# Substitutions in a minibinder against the core-binding domain of a XerD-like recombinase

The target was the core-binding (CB) domain of the XerD-like tyrosine recombinase from Streptococcus pneumoniae.

Target sequence: MRDRISAFLEEKQGLSVNSKQSYKYDLEQFLDMVGERISETSLKIYQAQLANLKISAQKRKISACNQFLYFLY

Starting minibinder: EEEEEEELEDEEDVIEAIEVIAKKIEKAKEALKNKDKVDSDDILKIALNLILAIAKIAKKIKDVKDPKDKKELKKAFKEAGDIIWELLSN

Predicted starting complex, target first:
Amino acid sequence: MRDRISAFLEEKQGLSVNSKQSYKYDLEQFLDMVGERISETSLKIYQAQLANLKISAQKRKISACNQFLYFLY
Amino acid sequence: EEEEEEELEDEEDVIEAIEVIAKKIEKAKEALKNKDKVDSDDILKIALNLILAIAKIAKKIKDVKDPKDKKELKKAFKEAGDIIWELLSN
Repeated sequence: MRDRISAFLEEKQGLSVNSKQSYKYDLEQFLDMVGERISETSLKIYQAQLANLKISAQKRKISACNQFLYFLY
Repeated sequence: EEEEEEELEDEEDVIEAIEVIAKKIEKAKEALKNKDKVDSDDILKIALNLILAIAKIAKKIKDVKDPKDKKELKKAFKEAGDIIWELLSN
């Protein structure tokens, strides 16, 4: 799953280098929290971690996770 | 004997997964219709609930051997992903 992040970012067009690095960091954090066992418990922990961020940042991180899961499957 | 119990659990798990994501999809569609009335925190919560459902379906897609069930799971997966996209685009 982690090895797929680079391929996902390579397919994204129109992203700046800084945006791609932010996506990479967010996805690595997501996978560190949920790993290969995405569960209610791991997602609740991830959600709590996001709650300290601004709404726009939360939306961006969740959108990245959604797009990555869609890319994987 | 164990195969019968495993088969029953597999079908129940697939049916349950489809029903869960279907309910979450319906809730998300209502939120999209009323997004001026729905708080941003609630939209984010709905999106995360859909991500959980997507993750459960993704795991089921790998385990499911019946092509009919796999097709239904992929259809629900795609619909949920599209709705999450629309929720977060605002």

All structures and binding outcomes here were computational predictions, and none was measured.

## Trial 1: Leu88→Gly

Introduced into the starting design, Leu88→Gly produced a predicted loss in binding. Leu88, near the end of the binder's third helix, had rested against the target's Lys59, Ile62 and Ser63. With glycine, no reliable complex could be modelled. Glycine removes the side chain and favors helices poorly, and either effect could have contributed. The starting sequence remained the working design.

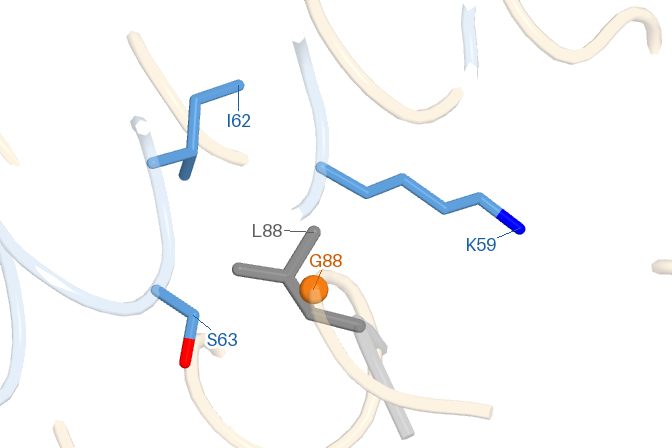
Leu88→Gly beside the target's Lys59, Ile62 and Ser63, with the old side chain gray, the new one orange and target residues blue. Only one of the repeated predictions is pictured each time, with dashes for its possible hydrogen bonds; only those that persist from model to model count as bonds in the text.

## Trial 2: Leu44→Val

Swapped into the working design, Leu44→Val boosted predicted binding. In the binder's second helix, Leu44 had touched the target's Ile55, Gln58 and Lys59, whereas valine met the target's Ile62. The binder's Phe77 also gained contact with the target's Leu69. The shorter side chain may have let the hydrophobic surfaces settle together better. Val44 was carried forward.

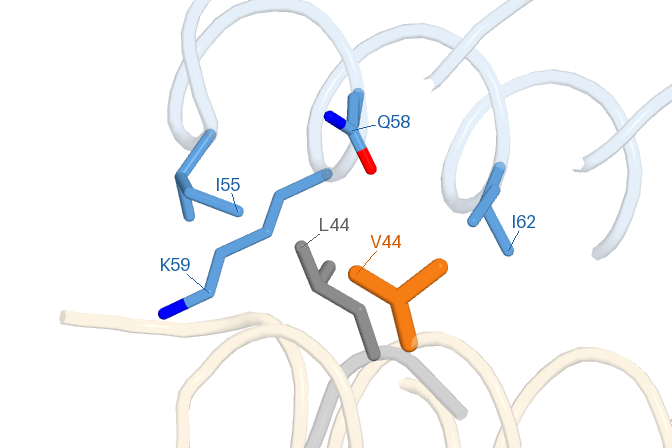
Leu44→Val with the target's Ile55, Gln58, Lys59 and Ile62.

## Trial 3: Ala55→Lys/Ala58→Ser

The short version for Ala55→Lys/Ala58→Ser was likely worse binding. These second-helix alanines had lain against the target's Ile38 and Tyr73, respectively, and the variant had no dependable modelled placement. A long, charged lysine may have fitted poorly beside Ile38, or serine may have weakened a nonpolar contact, but the effects could not be separated. Both were dropped.

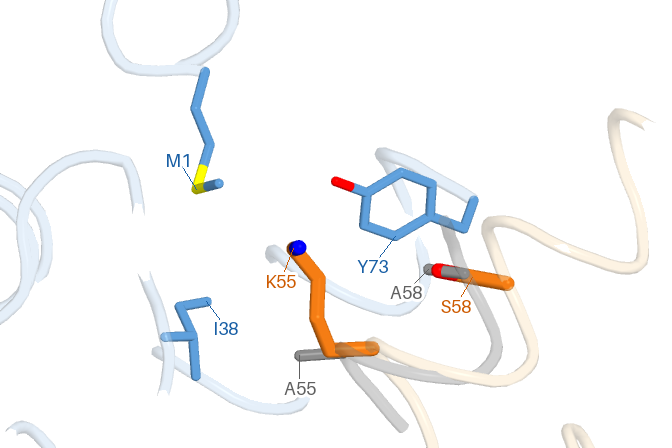
Ala55→Lys/Ala58→Ser with the target's Met1, Ile38 and Tyr73.

## Trial 4: Ile54→Trp

Placed in the working design, Ile54→Trp led to a predicted loss in binding. Ile54, in the second helix, had made a hydrophobic contact with the target's Leu69. Tryptophan left the binder's position on the target uncertain, perhaps because its large, rigid ring had too little room. Isoleucine stayed.

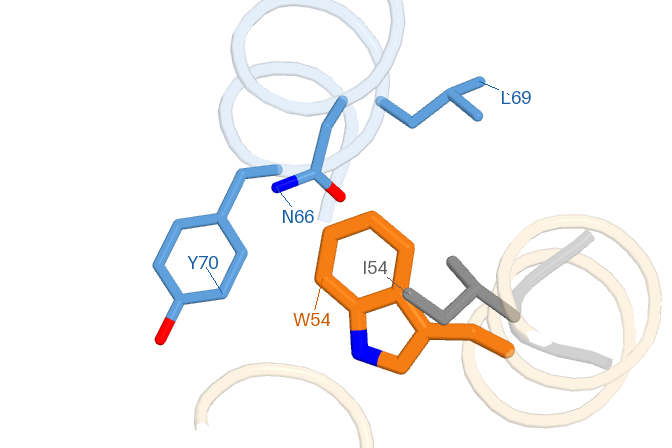
Ile54→Trp with the target's Asn66, Leu69 and Tyr70.

## Trial 5: Leu48→Tyr

Swapped in, Leu48→Tyr did not appreciably alter predicted binding. Tyrosine kept this second-helix position's contacts with the target's Gln47 and Ile62, reached Leu43, Tyr46 and Leu50, and hydrogen-bonded to the Leu43 backbone. However, the binder's Val44 traded the target's Ile62 for Gln58, and the binder's Leu52 lost the target's Ser39 and Glu40. Those shifts may have offset the gains, and Leu48 was retained.

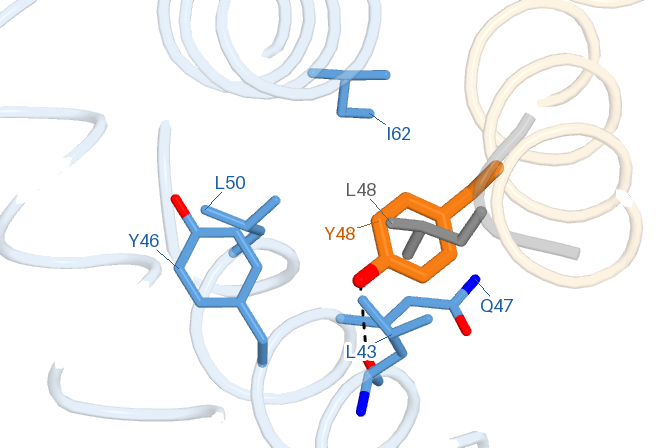
Leu48→Tyr with the target's Leu43, Tyr46, Gln47, Leu50 and Ile62.

## Trial 6: Ala58→Met

For Ala58→Met, the verdict was likely no change in binding. Methionine reached the target's Leu69 and Leu72 but gave up alanine's contact with Tyr73. The binder's Lys74 replaced its Lys62 against that tyrosine, and its Lys78 lost the target's Tyr70. This looked like an even exchange, and methionine was not kept.

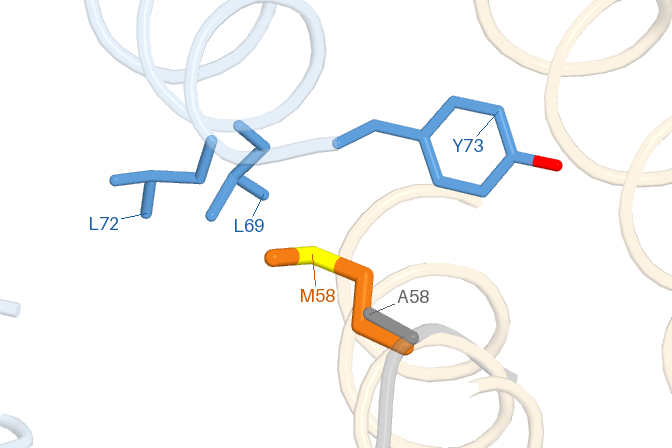
Ala58→Met with the target's Leu69, Leu72 and Tyr73.

## Trial 7: Leu52→Glu/Leu88→Phe

Introduced together, Leu52→Glu/Leu88→Phe produced a loss in predicted binding. The second helix's Leu52 had lain against the target's Ser39, Glu40 and Leu43. Glutamate lost Ser39 and, although it hydrogen-bonded to the Glu40 backbone, brought like charges close together. Phe88 kept the target's Lys59 and Ile62 but lost Ser63. Repulsion or a poorly fitting ring could have been responsible, and neither substitution was kept.

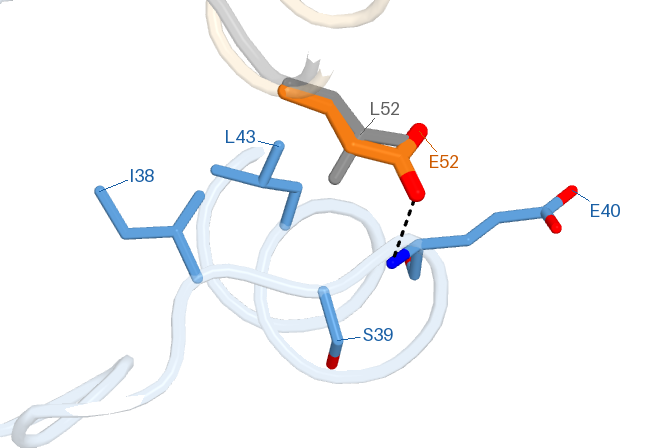
Leu52→Glu with the target's Ile38, Ser39, Glu40 and Leu43.

## Trial 8: Leu88→Ala

Swapped into the working design, Leu88→Ala impaired predicted binding. Alanine still touched the target's Lys59 and Ser63 but no longer reached Ile62, and the binder's Lys35 came near the like-charged Lys59. Because alanine suits helices well, this suggested that leucine's hydrophobic reach mattered, beyond any helix disruption by glycine in the first trial. Leu88 stayed.

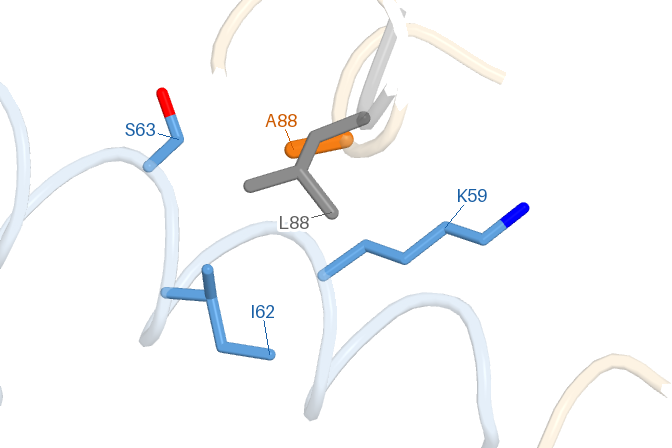
Leu88→Ala with the target's Lys59, Ile62 and Ser63.

## Trial 9: Phe77→Gln/Ile84→Leu

The short version for Phe77→Gln/Ile84→Leu was likely no change in binding. In the third helix, Phe77 had spanned the target's Leu69, Tyr70 and Tyr73, whereas glutamine only grazed Tyr73. Leu84 met the target's Asn66 as isoleucine had. Other binder residues also lost contact with Leu69, Tyr70 and Tyr73, so the contacts did not explain the level result. The pair was set aside.

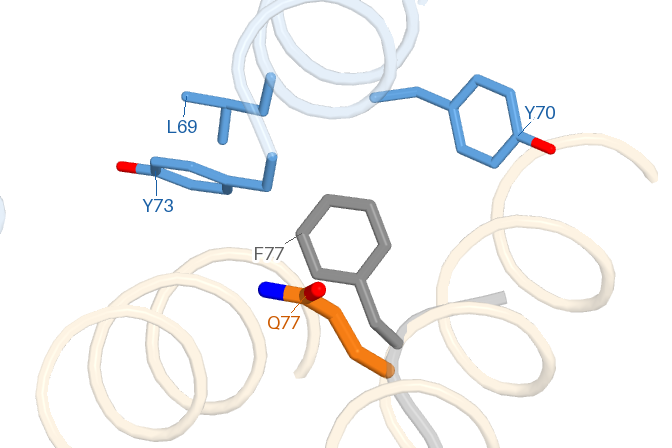
Phe77→Gln with the target's Leu69, Tyr70 and Tyr73.

## Trial 10: Gly81→His

Introduced into the working design, Gly81→His produced a predicted gain in binding. Gly81, in the third helix, had offered only a backbone hydrogen bond to the target's Asn66. Histidine preserved that bond and laid its ring against the target's Asn66 and Tyr70. The polar aromatic ring probably filled unused space beside an amide and a tyrosine, and replacing glycine may also have steadied the helix. His81 was carried forward.

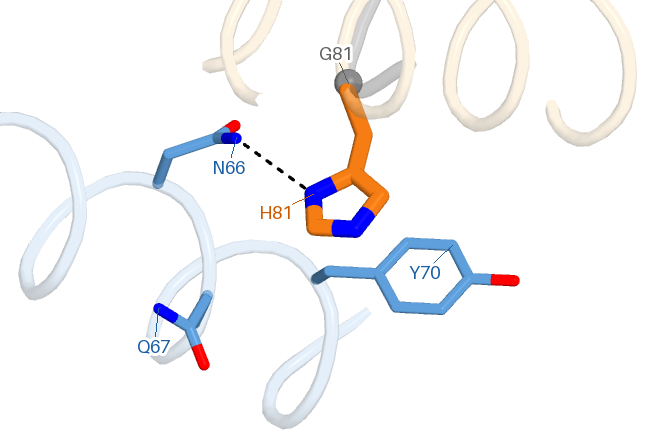
Gly81→His with the target's Asn66, Gln67 and Tyr70.

## Trial 11: Ile54→Lys/Ala58→Lys

Swapped in together, Ile54→Lys/Ala58→Lys left predicted binding about the same. Lys54 exchanged contact with the target's Leu69 for hydrogen bonds to the side chain and backbone of Asn66. Lys58 touched the target's Leu72 instead of Tyr73, which the binder's Ile61 and Lys74 picked up. The new polar bonds may have balanced the lost hydrophobic contact. Neither lysine was adopted.

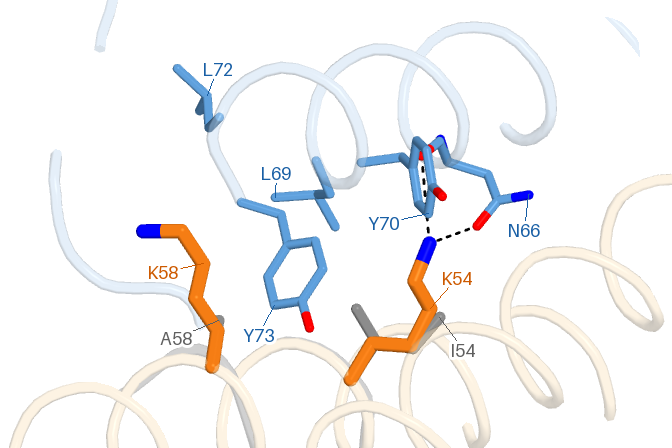
Ile54→Lys/Ala58→Lys with the target's Asn66, Leu69, Tyr70, Leu72 and Tyr73.

## Trial 12: Ile84→Thr

For Ile84→Thr, the prediction was essentially unchanged binding. Threonine, branched like isoleucine but smaller and more polar, maintained the contact with the target's Asn66, while the binder's Ile51 gained the target's Asn66 and Leu69. A position facing an amide apparently did not need a fully hydrophobic side chain. Ile84 remained in the working design.

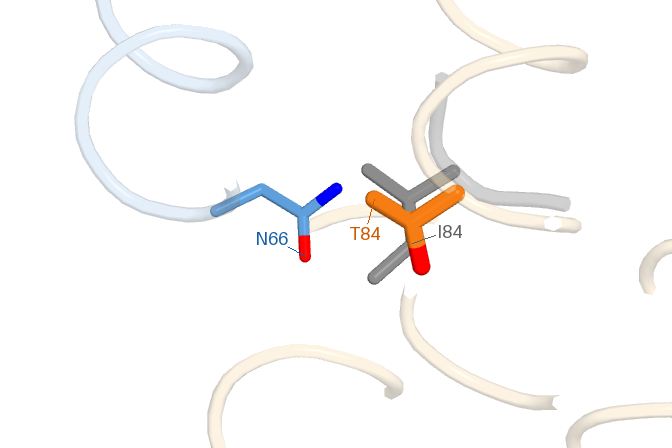
Ile84→Thr with the target's Asn66.

## Trial 13: Ile54→Thr/Ile84→Tyr

Introduced as a pair, Ile54→Thr/Ile84→Tyr produced a large predicted loss in binding. The isoleucines had contacted the target's Leu69 and Asn66, respectively, and no trustworthy complex emerged after their replacement. Since position 84 had accepted leucine and threonine, crowding by tyrosine was plausible, though Thr54 could also have contributed. Both were discarded.

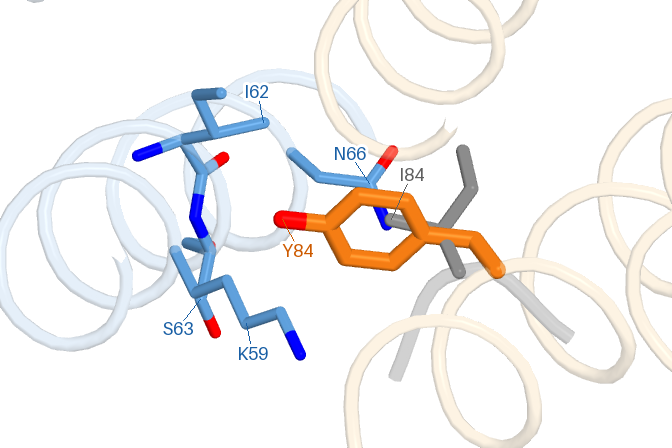
Ile84→Tyr with the target's Lys59, Ile62, Ser63 and Asn66.

## Trial 14: Lys62→Leu

Swapped into the binder's second helix, Lys62→Leu made no real difference to predicted binding. Both side chains touched the target's Tyr73, suggesting that lysine's hydrocarbon stem served as well as leucine. The binder's Ile51 again reached the target's Asn66 and Leu69 without evident benefit. Lysine was retained.

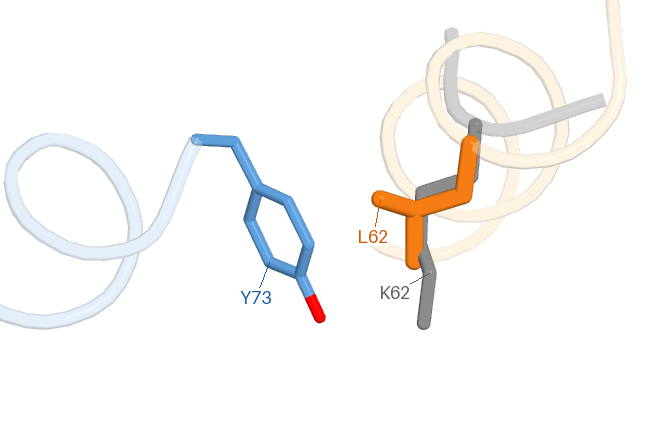
Lys62→Leu with the target's Tyr73.

## Trial 15: Glu1→Ser/Ala58→Leu

The short version for Glu1→Ser/Ala58→Leu was likely better binding. Neither residue at the binder's N-terminus made a lasting target contact. Leu58 kept alanine's contact with the target's Tyr73 and added Leu72, whereas methionine and lysine had each given up Tyr73. The binder's Ile51 gained the target's Cys65, Asn66 and Leu69, while its Lys78 lost Tyr70. Leucine's fit offered the more direct explanation, but it was not tested alone. Both substitutions were carried forward.

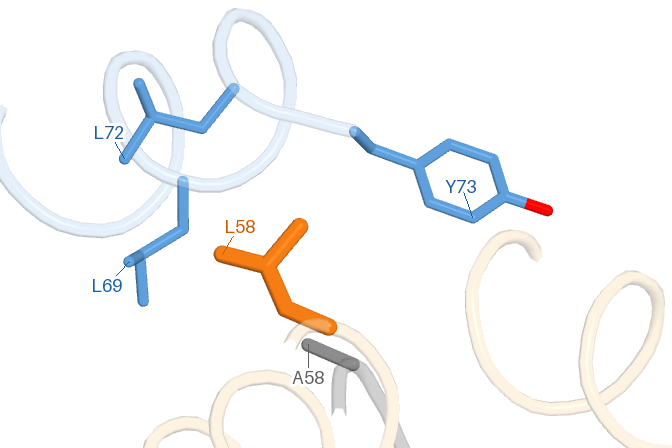
Ala58→Leu with the target's Leu69, Leu72 and Tyr73.

## Trial 16: Glu6→Gly

Introduced into the binder's first helix, Glu6→Gly produced no net change in predicted binding. Neither residue engaged the target consistently, which probably explained why losing a charge and a helix-favoring side chain mattered so little. Glu6 stayed.

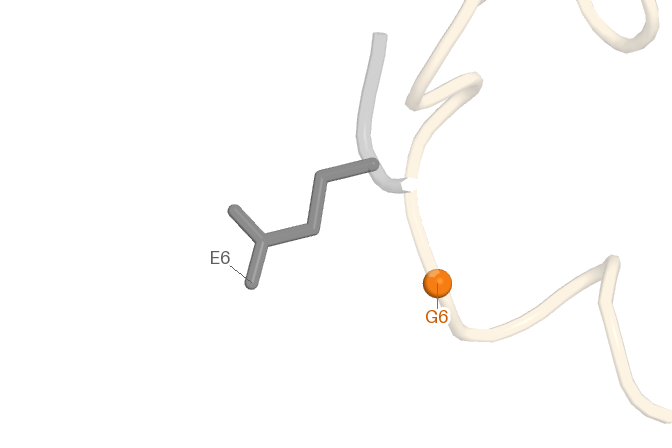
Glu6→Gly, with the old binder overlaid on the new pose and no target residue near enough to draw.

## Trial 17: Ser40→Met/Ile84→Ser

Swapped into the working design, Ser40→Met/Ile84→Ser impaired predicted binding. Met40, in the binder's second helix, touched the target's Ile55 just as serine had. Ser84 only brushed the target's Asn66, and the binder's Ile51 lost the target's Leu43 and Leu69. Serine may have been too small where threonine had sufficed, although methionine's share was unknown. The pair was dropped.

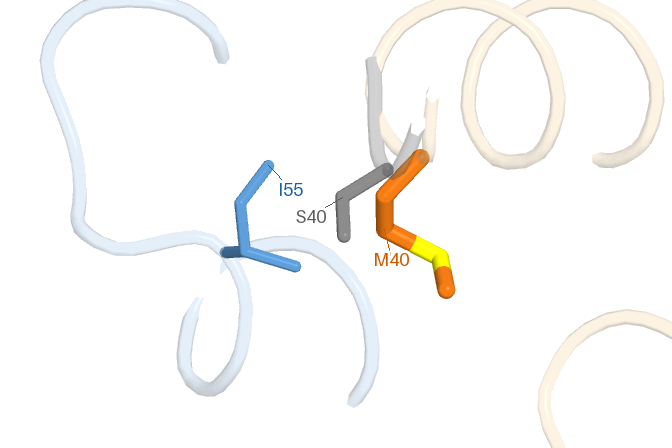
Ser40→Met with the target's Ile55.

## Trial 18: Leu52→Ala/Ile54→Gln

For Leu52→Ala/Ile54→Gln, the verdict was likely better binding. Leu52 had touched the target's Ile38, Ser39, Glu40 and Leu43, but alanine kept only Glu40. Gln54 lightly met the target's Asn66 and Leu69, loosening isoleucine's contact with Leu69.

Elsewhere, Lys24 in the binder's first helix formed a salt bridge with the target's Glu40. The binder's Val44 and Phe77 gained the target's Gln47 and Leu69, respectively, while its Ile51 lost Cys65 and Asn66. Trimming position 52 may have opened the way for the salt bridge, but neither substitution was isolated. Both were kept.

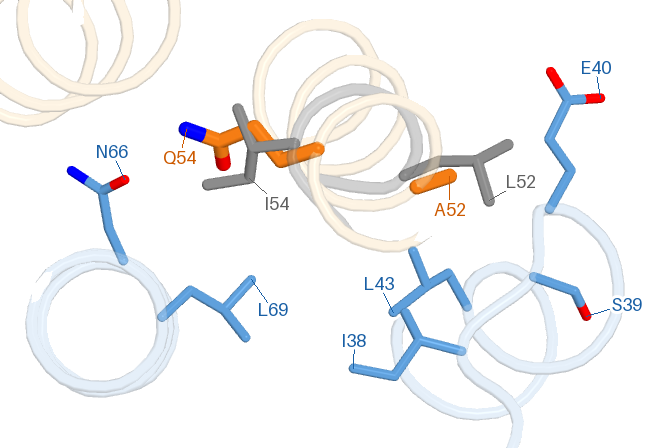
Leu52→Ala/Ile54→Gln with the target's Ile38, Ser39, Glu40, Leu43, Asn66 and Leu69.

## The final design

The best design overall came from trial 18 and carried Glu1→Ser/Leu44→Val/Leu52→Ala/Ile54→Gln/Ala58→Leu/Gly81→His. Its interface was modelled with confidence, and its predicted binding was far better than that of the starting design.

Final sequence: SEEEEEELEDEEDVIEAIEVIAKKIEKAKEALKNKDKVDSDDIVKIALNLIAAQAKILKKIKDVKDPKDKKELKKAFKEAHDIIWELLSN

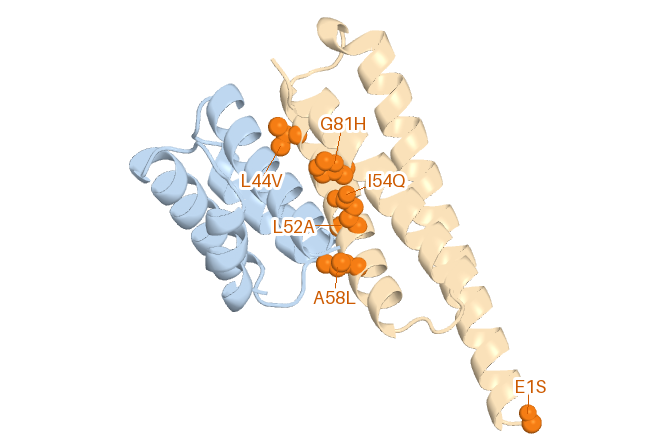
The whole final complex, with the target pale blue, the binder pale orange and side chains that differ from the start as orange spheres.

## What the predictions favored

The predictions favored modestly sized, mostly nonpolar side chains along the binder's second and third helices. The binder's Val44, Leu48 and Leu88 surrounded the target's Ile62, with valine preferred to leucine at 44 and leucine preferred to glycine or alanine at 88. The binder's Ile51 met the target's Leu43 and Leu69. Leucine at binder position 58, spanning the target's Leu72 and Tyr73, accompanied a gain. The binder's Phe77 covered the target's Leu69, Tyr70 and Tyr73, though a variant with glutamine there held level.

Near the target's Asn66, the predictions favored histidine over glycine at binder position 81 and accepted isoleucine, leucine or threonine at 84. The binder's neighboring Trp85 met the target's Gln67 but was never varied. Binder position 54 tolerated the long polar side chains of glutamine and lysine in paired substitutions. Around the target's Ile38 and Glu40, the best design placed alanines at binder positions 55 and 52, with Lys24 supplying a complementary charge.

The clearest things to avoid were shrinking the binder's Leu88 and placing tryptophan at 54. Glutamate at 52, lysine at 55, and tyrosine or serine at 84 also called for caution, although each lost ground only alongside another substitution. Extra contacts alone did not ensure better predicted binding, and some gains came with smaller side chains and new contacts elsewhere on the binder.